Biochemist: The target is a DUF1805 domain-containing protein from a Micrarchaeota archaeon, possibly just one domain of it: MREQERRFIEEVLGRVLMINIGNLPMFIYKSTKRPGYIVSYYLDISASDKVGDVAAVCGAVRSKEEFLRAKLIAVTSWAEKIGLKSGMQVKRAIKILEEYK

The starting design is an antibody Fv: VH: DVQLQESGPSLVKPSQTLSLTCSVTGDSINIGEWSWIRKFPGNRLEYMGYVLLNGKAYYNPSLKSRISITRDTSKNQYYLDLNSVTTEDTATYYCANVQLTYWGQGTLVTVSA VL: DIVLTQSPATLSVTPGNSVSLSCRASQSIDNDLHWYQQKSHESPRLLIKFASTRDSGIPSRFSGSGSGTDFTLSINSVETEDFGMYFCQQDYPTIDTFGGGTKLEIK

Predicted structure:
């Protein structure tokens, strides 16, 4: 149990993409199983909702660790159906995305 | 560098509302999200709540009927209002980011008749 | 609420010796346990995140271990600058909570 939990955090951190897109880095996590993703700050959640994506956006962050501890600002209606909510921690949302079948 | 500074009264009477301001400087994008924490005499820390960029706030259930956290992004300021205070609300109040990596210096508020 | 119980409340140590501080959670919180140091007249400082990862700039004599409900902060060869309060904090999906703290003081 402890070793599996430690490996999960290490694997997630390794899978977070950081892009130095401008003055604020963009962070992206894409689910490995069913389509789903979380993006820091830059994501237009209404656009993602309109195209049917399981998606969420969190606030501005400057590191991968800050991204995991960030809170979701908004989720698509599709993401809400699988349990993602505003105010939820990104790390928790990632677990839900990776457990969704 | 992000810097946070709490401001407000150091003395509040019982039954009144405690109102504090957190001023944030050094955040060139003015898009941070912030929380309030307090430290009681005896070194116990209590997380009070936070407010997100969309203005939605989330509160410690023990405070939910008394607490309001709001923001003014144009001033890069965040506010705590705690209603109906008692002497048990005497504490040092801190603002911090939601990840709790940046903290203000803290301001002691005493609730006394 | 998730209750974090820290022990001991006070730990007296001679500089150069090693210590371990305990934090226990009332329910499993995975690795969502973080350690803070607070010296007199200062704000809390993040030491360890996610139970075992040192924050940037934290000396290697600080280490964290554990997961689920039982967590430990270890300080190898305590230095005089290490005296002060140590708090554990969880941000598992509910409201954040802190442990009651351990005061590390000179013996």
């Amino acid at each position: 149990m402890r070793e599996q939990e430690r490996r999960f955090i290490e694997e997630v951190l390794g899978r977070v993409l950081m892009i130095n897109i401008g003055n604020l880095p963009m962070f992206i996590y894409k689910s490995t199983k069913r389509p789903g993703y979380i993006v820091s700050y830059y994501l237009d959640i209404s656009a993602s909702d309109k195209v049917g994506d399981v998606a969420a956006v969190c606030g501005a962050v400057r590191s991968k660790e800050e991204f995991l501890r960030a809170k979701l600002i908004a989720v698509t209606s599709w993401a809400e159906k699988i349990g993602l909510k505003s105010g939820m921690q990104v790390k928790r949302a990632i677990k839900i995305l990776e457990e969704y079948k | 560098d992000v810097q946070l500074q709490e401001s407000g009264p150091s003395l509040v009477k019982p039954s009144q509302t405690l109102s504090l301001t957190c001023s944030v400087t050094g955040d060139s994008i003015n898009i941070g999200e912030w929380s309030w924490i307090r430290k009681f005499p005896g070194n116990r820390l209590e997380y009070m709540g936070y407010v997100l960029l969309n203005g939605k706030a989330y509160y410690n259930p023990s405070l939910k009927s008394r607490i309001s956290i709001t923001r003014d992004t144009s001033k890069n300021q965040y506010y705590l209002d705690l209603n109906s205070v008692t002497t048990e609300d005497t504490a040092t109040y801190y603002c911090a980011n939601v990840q709790l990596t940046y903290w203000g210096q803290g301001t002691l508020v005493t609730v006394s008749a | 609420d998730i209750v974090l119980t820290q022990s001991p409340a006070t730990l007296s140590v001679t500089p150069g010796n090693s210590v371990s501080l305990s934090c226990r959670a009332s329910q499993s919180i995975d690795n969502d346990l973080h350690w803070y140091q607070q010296k007199s007249h200062e704000s809390p400082r993040l030491l360890i995140k996610f139970a075992s990862t040192r924050d940037s700039g934290i000396p290697s004599r600080f280490s964290g271990s554990g997961s689920g409900t039982d967590f430990t902060l270890s300080i190898n060869s305590v230095e005089t600058e290490d005296f002060g309060m140590y708090f554990c904090q969880q941000d598992y999906p509910t409201i954040d909570t802190f442990g009651g703290g351990t005061k590390l003081e000179i013996k």

How does it sit?

Structural biologist: Every structure and binding outcome here is a computed prediction, not a measurement. Binder residues carry HC or LC, for heavy or light chain, and the rest are the target's. Numbering runs sequentially along each chain.

HC CDR1 and CDR2 cover L24, Y41, A60, K71 and I73 and reach S86 and G87. HC Q99 and several LC residues surround R69, while LC CDR1 meets the helical residues E5, K91 and K95.

Biochemist: What happens with HC Y50W and LC F50Y, in the two CDR2 loops?

Structural biologist: That variant is expected to be a weaker binder than the start, which remains the incumbent. Tryptophan rests against K71 but loses tyrosine's hydrogen bond to the G87 backbone. LC Y50 keeps R69 but gives up packing against L68 and K91. Either loss could matter.

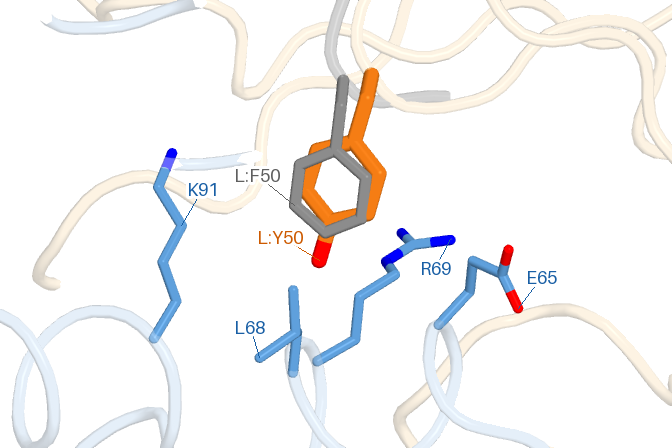
LC F50Y with L68, R69 and K91, showing the old side chain in gray, the new in orange and target residues in blue. Throughout, dashed lines are the polar contacts of just the one model drawn; some don't hold up in repeat predictions, and the text doesn't count them.

Biochemist: And HC Y50L with LC F50P?

Structural biologist: A far weaker binder is expected. No reliable pose emerges, so the new contacts are unknown. Leucine cannot supply the hydroxyl for G87, and proline removes an aromatic face and may distort the loop.

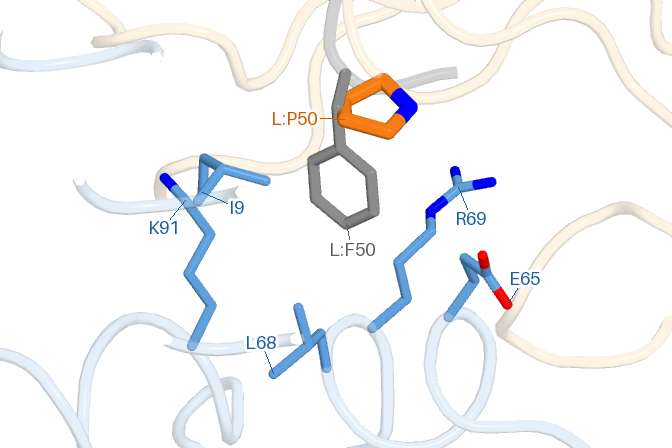
LC F50P overlaid on the incumbent's pose, with L68, R69 and K91.

Biochemist: What about HC L52Y in CDR2 and LC Y92K in CDR3?

Structural biologist: This too is expected to be a far weaker binder, and its placement is uncertain. Tyrosine may crowd K71 where leucine fits, while lysine replaces a ring lying against R92. Their effects cannot be separated.

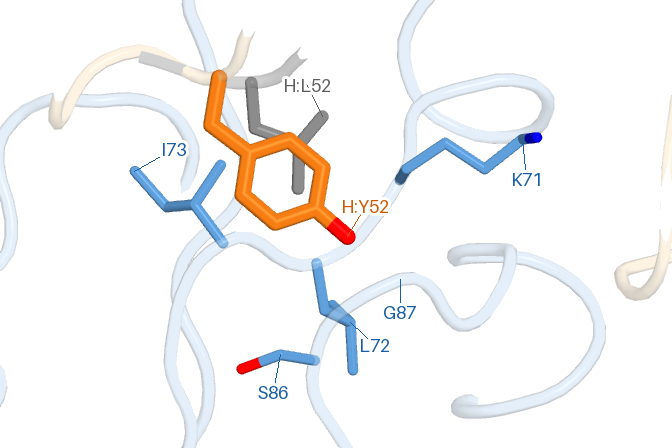
HC L52Y with K71, I73, S86 and G87.

Biochemist: How do LC D30Q and LC N31D, neighbors in CDR1, fare?

Structural biologist: They are expected to make a stronger binder, which becomes the incumbent. LC Q30 gives up a salt bridge to K95 but lies against E5, plausibly relieving repulsion between two acids. LC position 31 shifts from E5 to I9, and LC H34 gains a hydrogen bond to R69. Neither mutation can take sole credit.

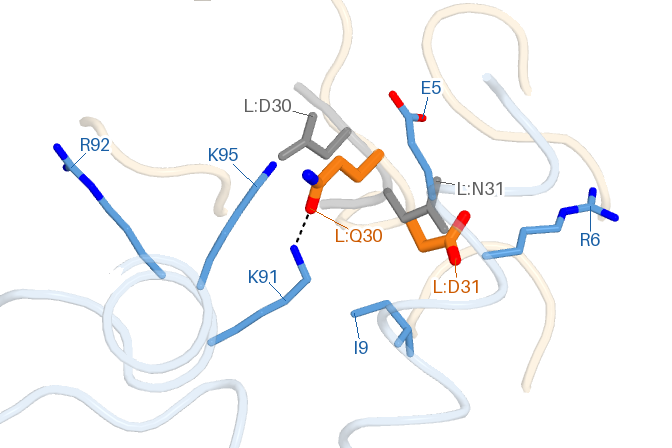
LC D30Q and LC N31D with E5, I9, K91 and K95.

Biochemist: And HC T101A with LC D91R, in the CDR3 loops?

Structural biologist: The expectation is a much weaker binder, without a dependable pose. HC T101 only brushes E66 and R69, but LC D91 forms a salt bridge with R69 and a hydrogen bond with target Q89. Reversing its charge probably turns attraction into repulsion.

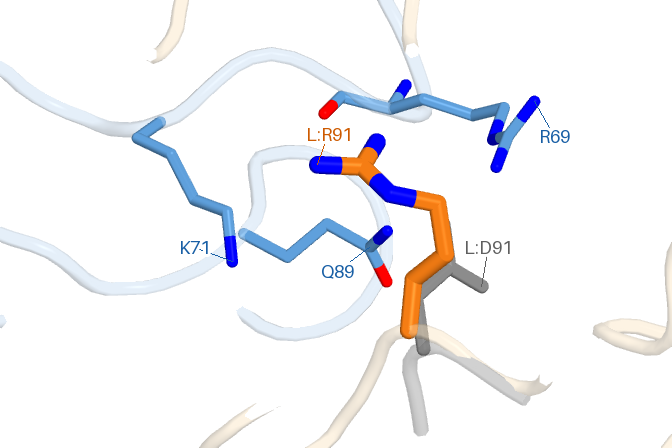
LC D91R overlaid on the incumbent's pose, with target R69, K71 and Q89.

Biochemist: Next, HC E33D in CDR1 and LC P93S in CDR3?

Structural biologist: A stronger binder is expected, and both carry forward. The shorter acid largely withdraws from I73, and serine drops proline's contact with R92, only grazing K71. Meanwhile HC L52 gains packing against I73, LC Q30 against K95 and LC Y92 against R92, though LC F50 loses L68. Perhaps the smaller residues let their neighbors settle.

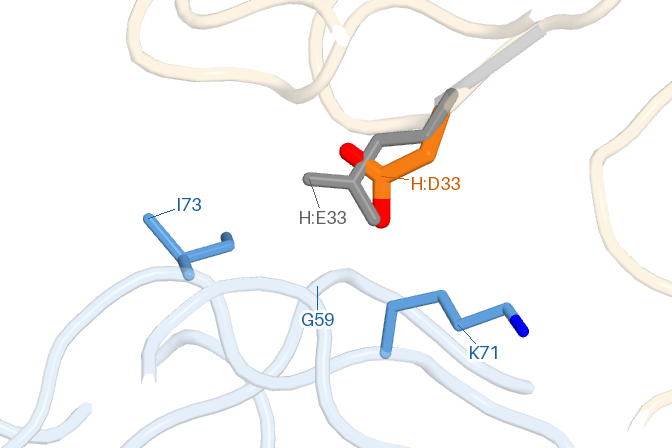
HC E33D with G59, K71 and I73.

Biochemist: What do HC L52N and LC F50Q do?

Structural biologist: They are expected to give a weaker binder. Asparagine keeps I73 but loses K71, and glutamine hydrogen-bonds to R69 but leaves I9 and E65. HC I31 and HC Y50 also lose contacts. New polar links elsewhere apparently cannot replace the hydrophobic packing.

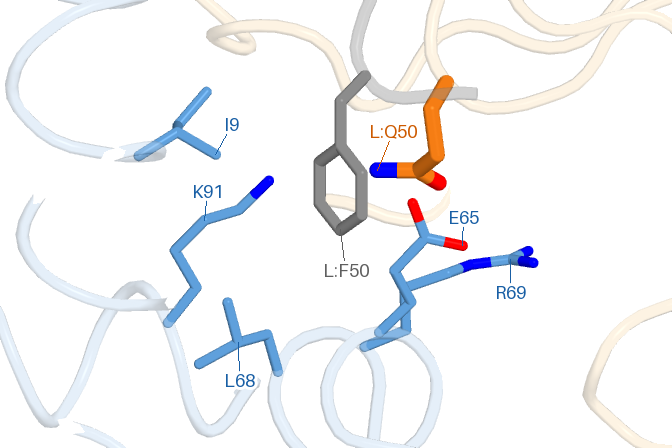
LC F50Q with I9, E65 and R69.

Biochemist: How about HC Q99R in CDR3 and LC H34Y in CDR1?

Structural biologist: This round is also expected to yield a weaker binder. Arginine trades a hydrogen bond to the E66 backbone for a salt bridge with E66, and both positions keep R69. The cost may lie elsewhere: HC I31 leaves L24, HC N54 stops packing against I73, and LC Q30 loses its hydrogen bond to K91.

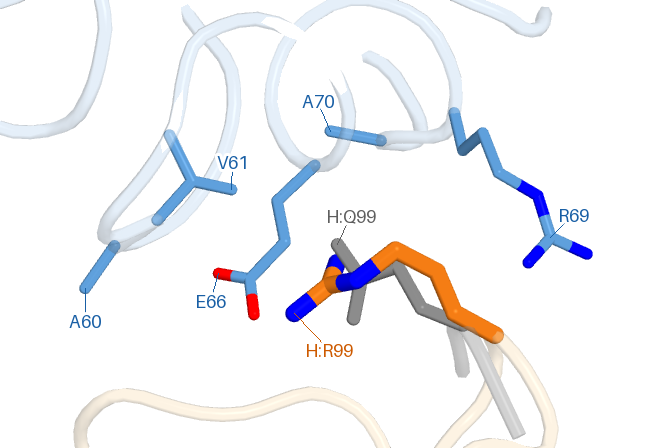
HC Q99R with E66 and R69.

Biochemist: And LC Q30H with LC S93F?

Structural biologist: Predicted binding is about the same, so the incumbent stays. Histidine loses the K91 hydrogen bond and most contact with K95, perhaps offset by a new salt bridge from LC D31 to K91. Phenylalanine, like serine, hardly reaches the target.

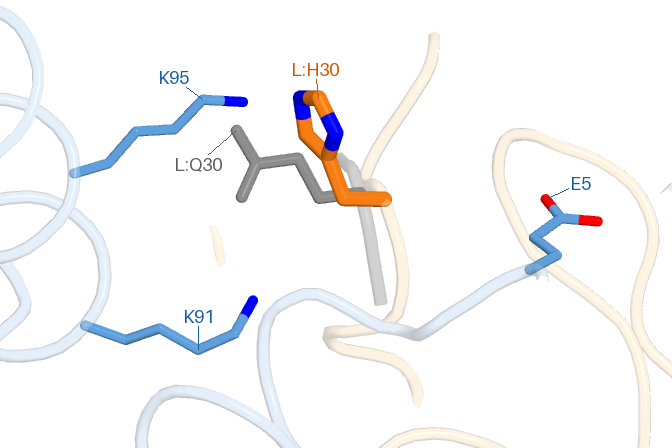
LC Q30H with E5, K91 and K95.

Biochemist: What of HC D27F in CDR1 and HC Y58F in CDR2?

Structural biologist: A comparable binder is expected, and neither is kept. HC F27 lies against R62 in place of a salt bridge. HC F58 loses the hydrogen bonds to S86 but still covers S86 and G87, suggesting that the ring matters more than its hydroxyl.

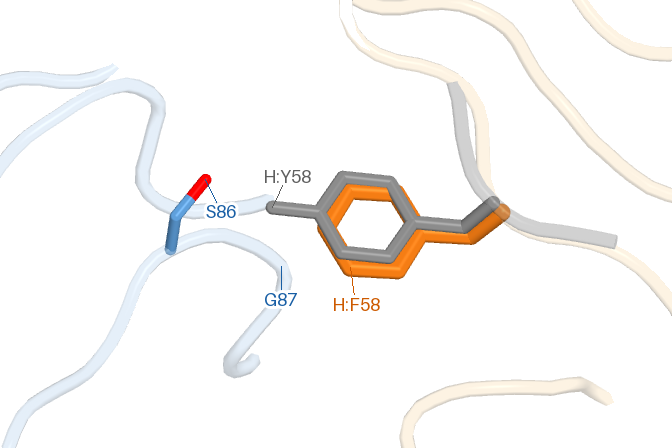
HC Y58F with S86 and G87.

Biochemist: Then HC D33T with LC F50Y?

Structural biologist: That is expected to be a far weaker binder. Threonine loses aspartate's faint contacts with G59 and I73, tyrosine exchanges E65 for K91, and HC I31 leaves L24. Other contacts appear, so these changes do not explain so large a drop.

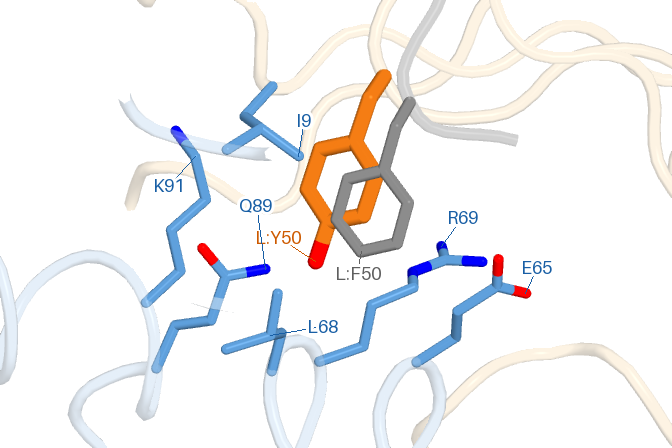
LC F50Y with I9, E65, R69 and K91.

Biochemist: How does HC L52I do alongside HC Y102R in CDR3?

Structural biologist: A weaker binder is expected. Arginine makes a salt bridge with E66, which tyrosine only skims, but isoleucine loses K71 and HC I31 loses L24. Branching nearer the backbone may suit this spot less well than leucine's shape.

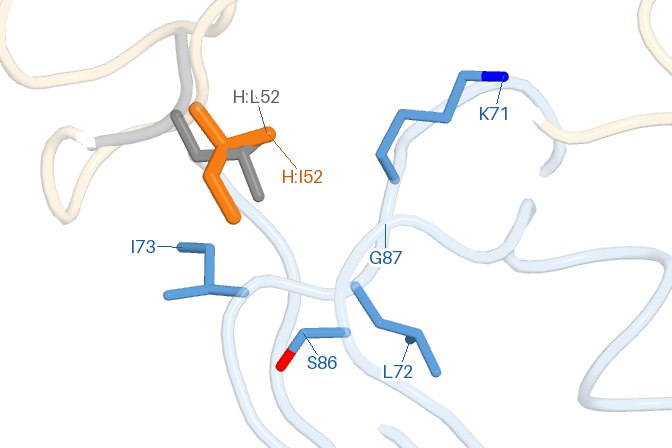
HC L52I with K71 and I73.

Biochemist: And HC Y58H with LC Y92R?

Structural biologist: Together they are expected to make a stronger binder, the new incumbent. Histidine still covers S86 and G87 and keeps one hydrogen bond to S86. Arginine gives up packing against target R92 and sits near the like-charged K91, no obvious advantage. The gain may be indirect: HC K56 now meets S86, LC D32 hydrogen-bonds to target Q89, and the LC D91 backbone bonds to K71.

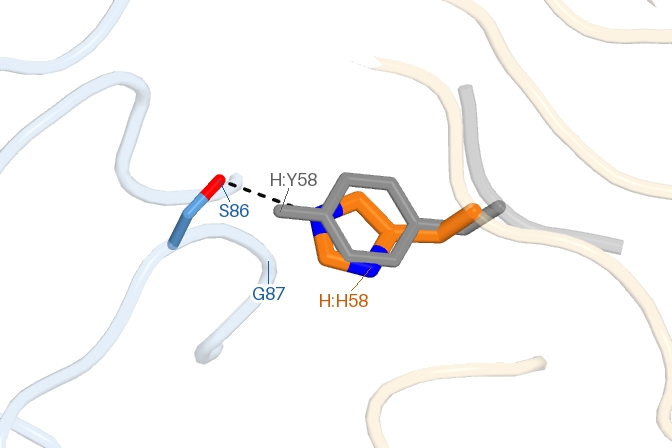
HC Y58H with S86 and G87.

Biochemist: What comes of HC H58I and LC D31L?

Structural biologist: The result is expected to be a much weaker binder. Isoleucine loses S86 and scarcely reaches G87. Leucine lies against E5, R6 and I9 but forfeits aspartate's salt bridge to K91, and LC Q30 loses its K91 bond too. Two anchoring points seem to loosen at once.

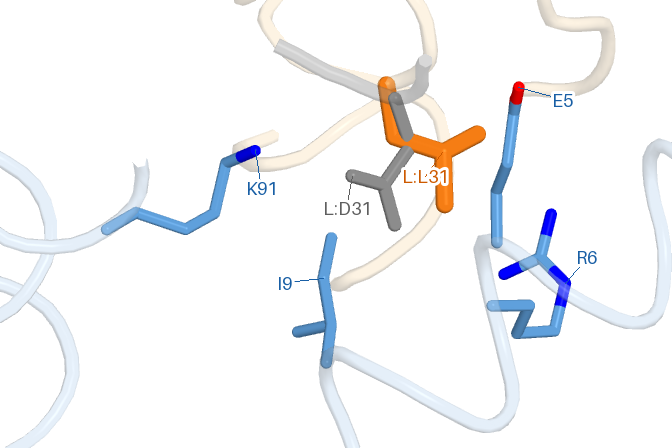
LC D31L with E5, R6, I9 and K91.

Biochemist: What about LC Q30S, plus LC T94D in CDR3?

Structural biologist: They are expected to produce a weaker binder. Serine hydrogen-bonds to E5 but lets go of K91 and K95. LC position 94 swaps packing against G87 for a backbone bond to K71, while HC H58 loses S86 and G87, possibly disturbed by the new acid.

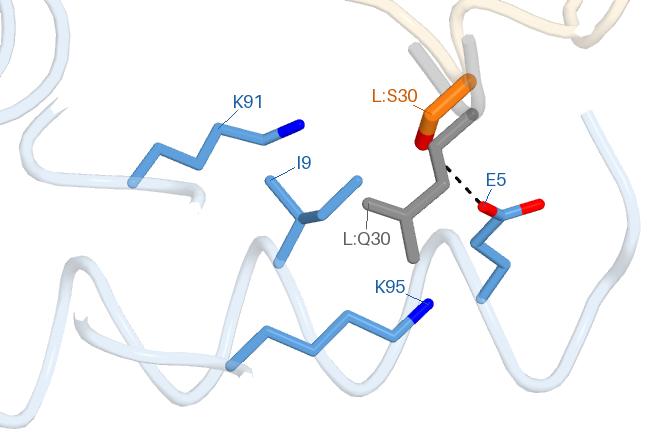
LC Q30S with E5, K91 and K95.

Biochemist: And HC Q99F with LC D96G, both in CDR3 loops?

Structural biologist: A weaker binder is the expectation. Phenylalanine adds packing against V61 and A70 but loses the hydrogen bond to the E66 backbone, and glycine removes a salt bridge to K71. LC Q30 and LC Q89 lose hydrogen bonds as well, so the polar losses probably outweigh the added packing.

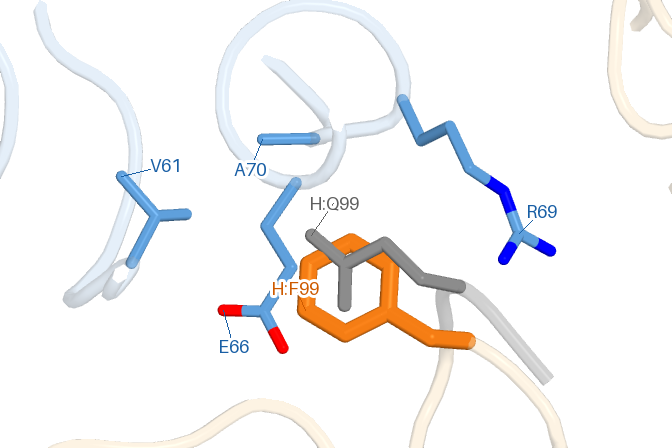
HC Q99F with V61, E66, R69 and A70.

Biochemist: Which design comes out best overall?

Structural biologist: The one carrying HC E33D and Y58H with LC D30Q, N31D, Y92R and P93S. It is expected to be a far stronger binder than the start, with a confidently predicted interface. Its sequence is: VH: DVQLQESGPSLVKPSQTLSLTCSVTGDSINIGDWSWIRKFPGNRLEYMGYVLLNGKAHYNPSLKSRISITRDTSKNQYYLDLNSVTTEDTATYYCANVQLTYWGQGTLVTVSA VL: DIVLTQSPATLSVTPGNSVSLSCRASQSIQDDLHWYQQKSHESPRLLIKFASTRDSGIPSRFSGSGSGTDFTLSINSVETEDFGMYFCQQDRSTIDTFGGGTKLEIK

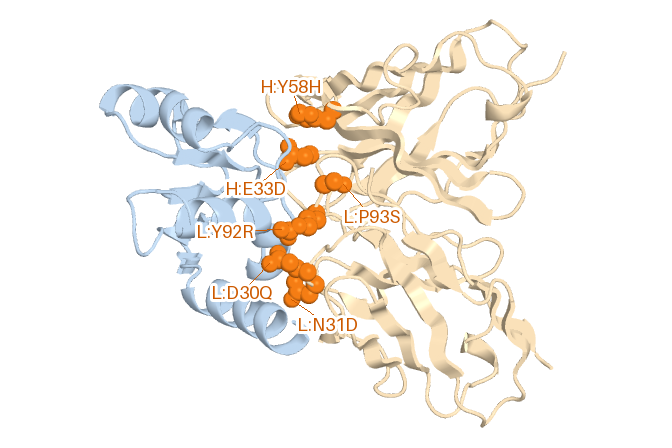
The final complex, with the target pale blue, the binder pale orange and side chains that differ from the start as orange spheres.

Biochemist: So what does this target want from a binder?

Structural biologist: Mutations come in pairs here, so preferences at single positions are inferences. The predictions favor acids facing its basic residues: LC D91 at R69, LC D31 and D32 at K91, and LC D96 at K71. They favor hydrogen-bonding partners around R69, namely LC H34, LC Q89 and HC Q99, and a neutral glutamine or histidine at LC 30, near E5.

For packing, they favor phenylalanine at LC 50, leucine at HC 52 beside I73, and hydrophobic HC I31 and L53 against Y41. The loop at S86 and G87 suits tyrosine at HC 50 and a ring at HC 58.

They disfavor reversing the charge at LC 91, replacing LC F50 even with tyrosine, and giving up the salt bridges to K71 or K91 for extra hydrophobic contact.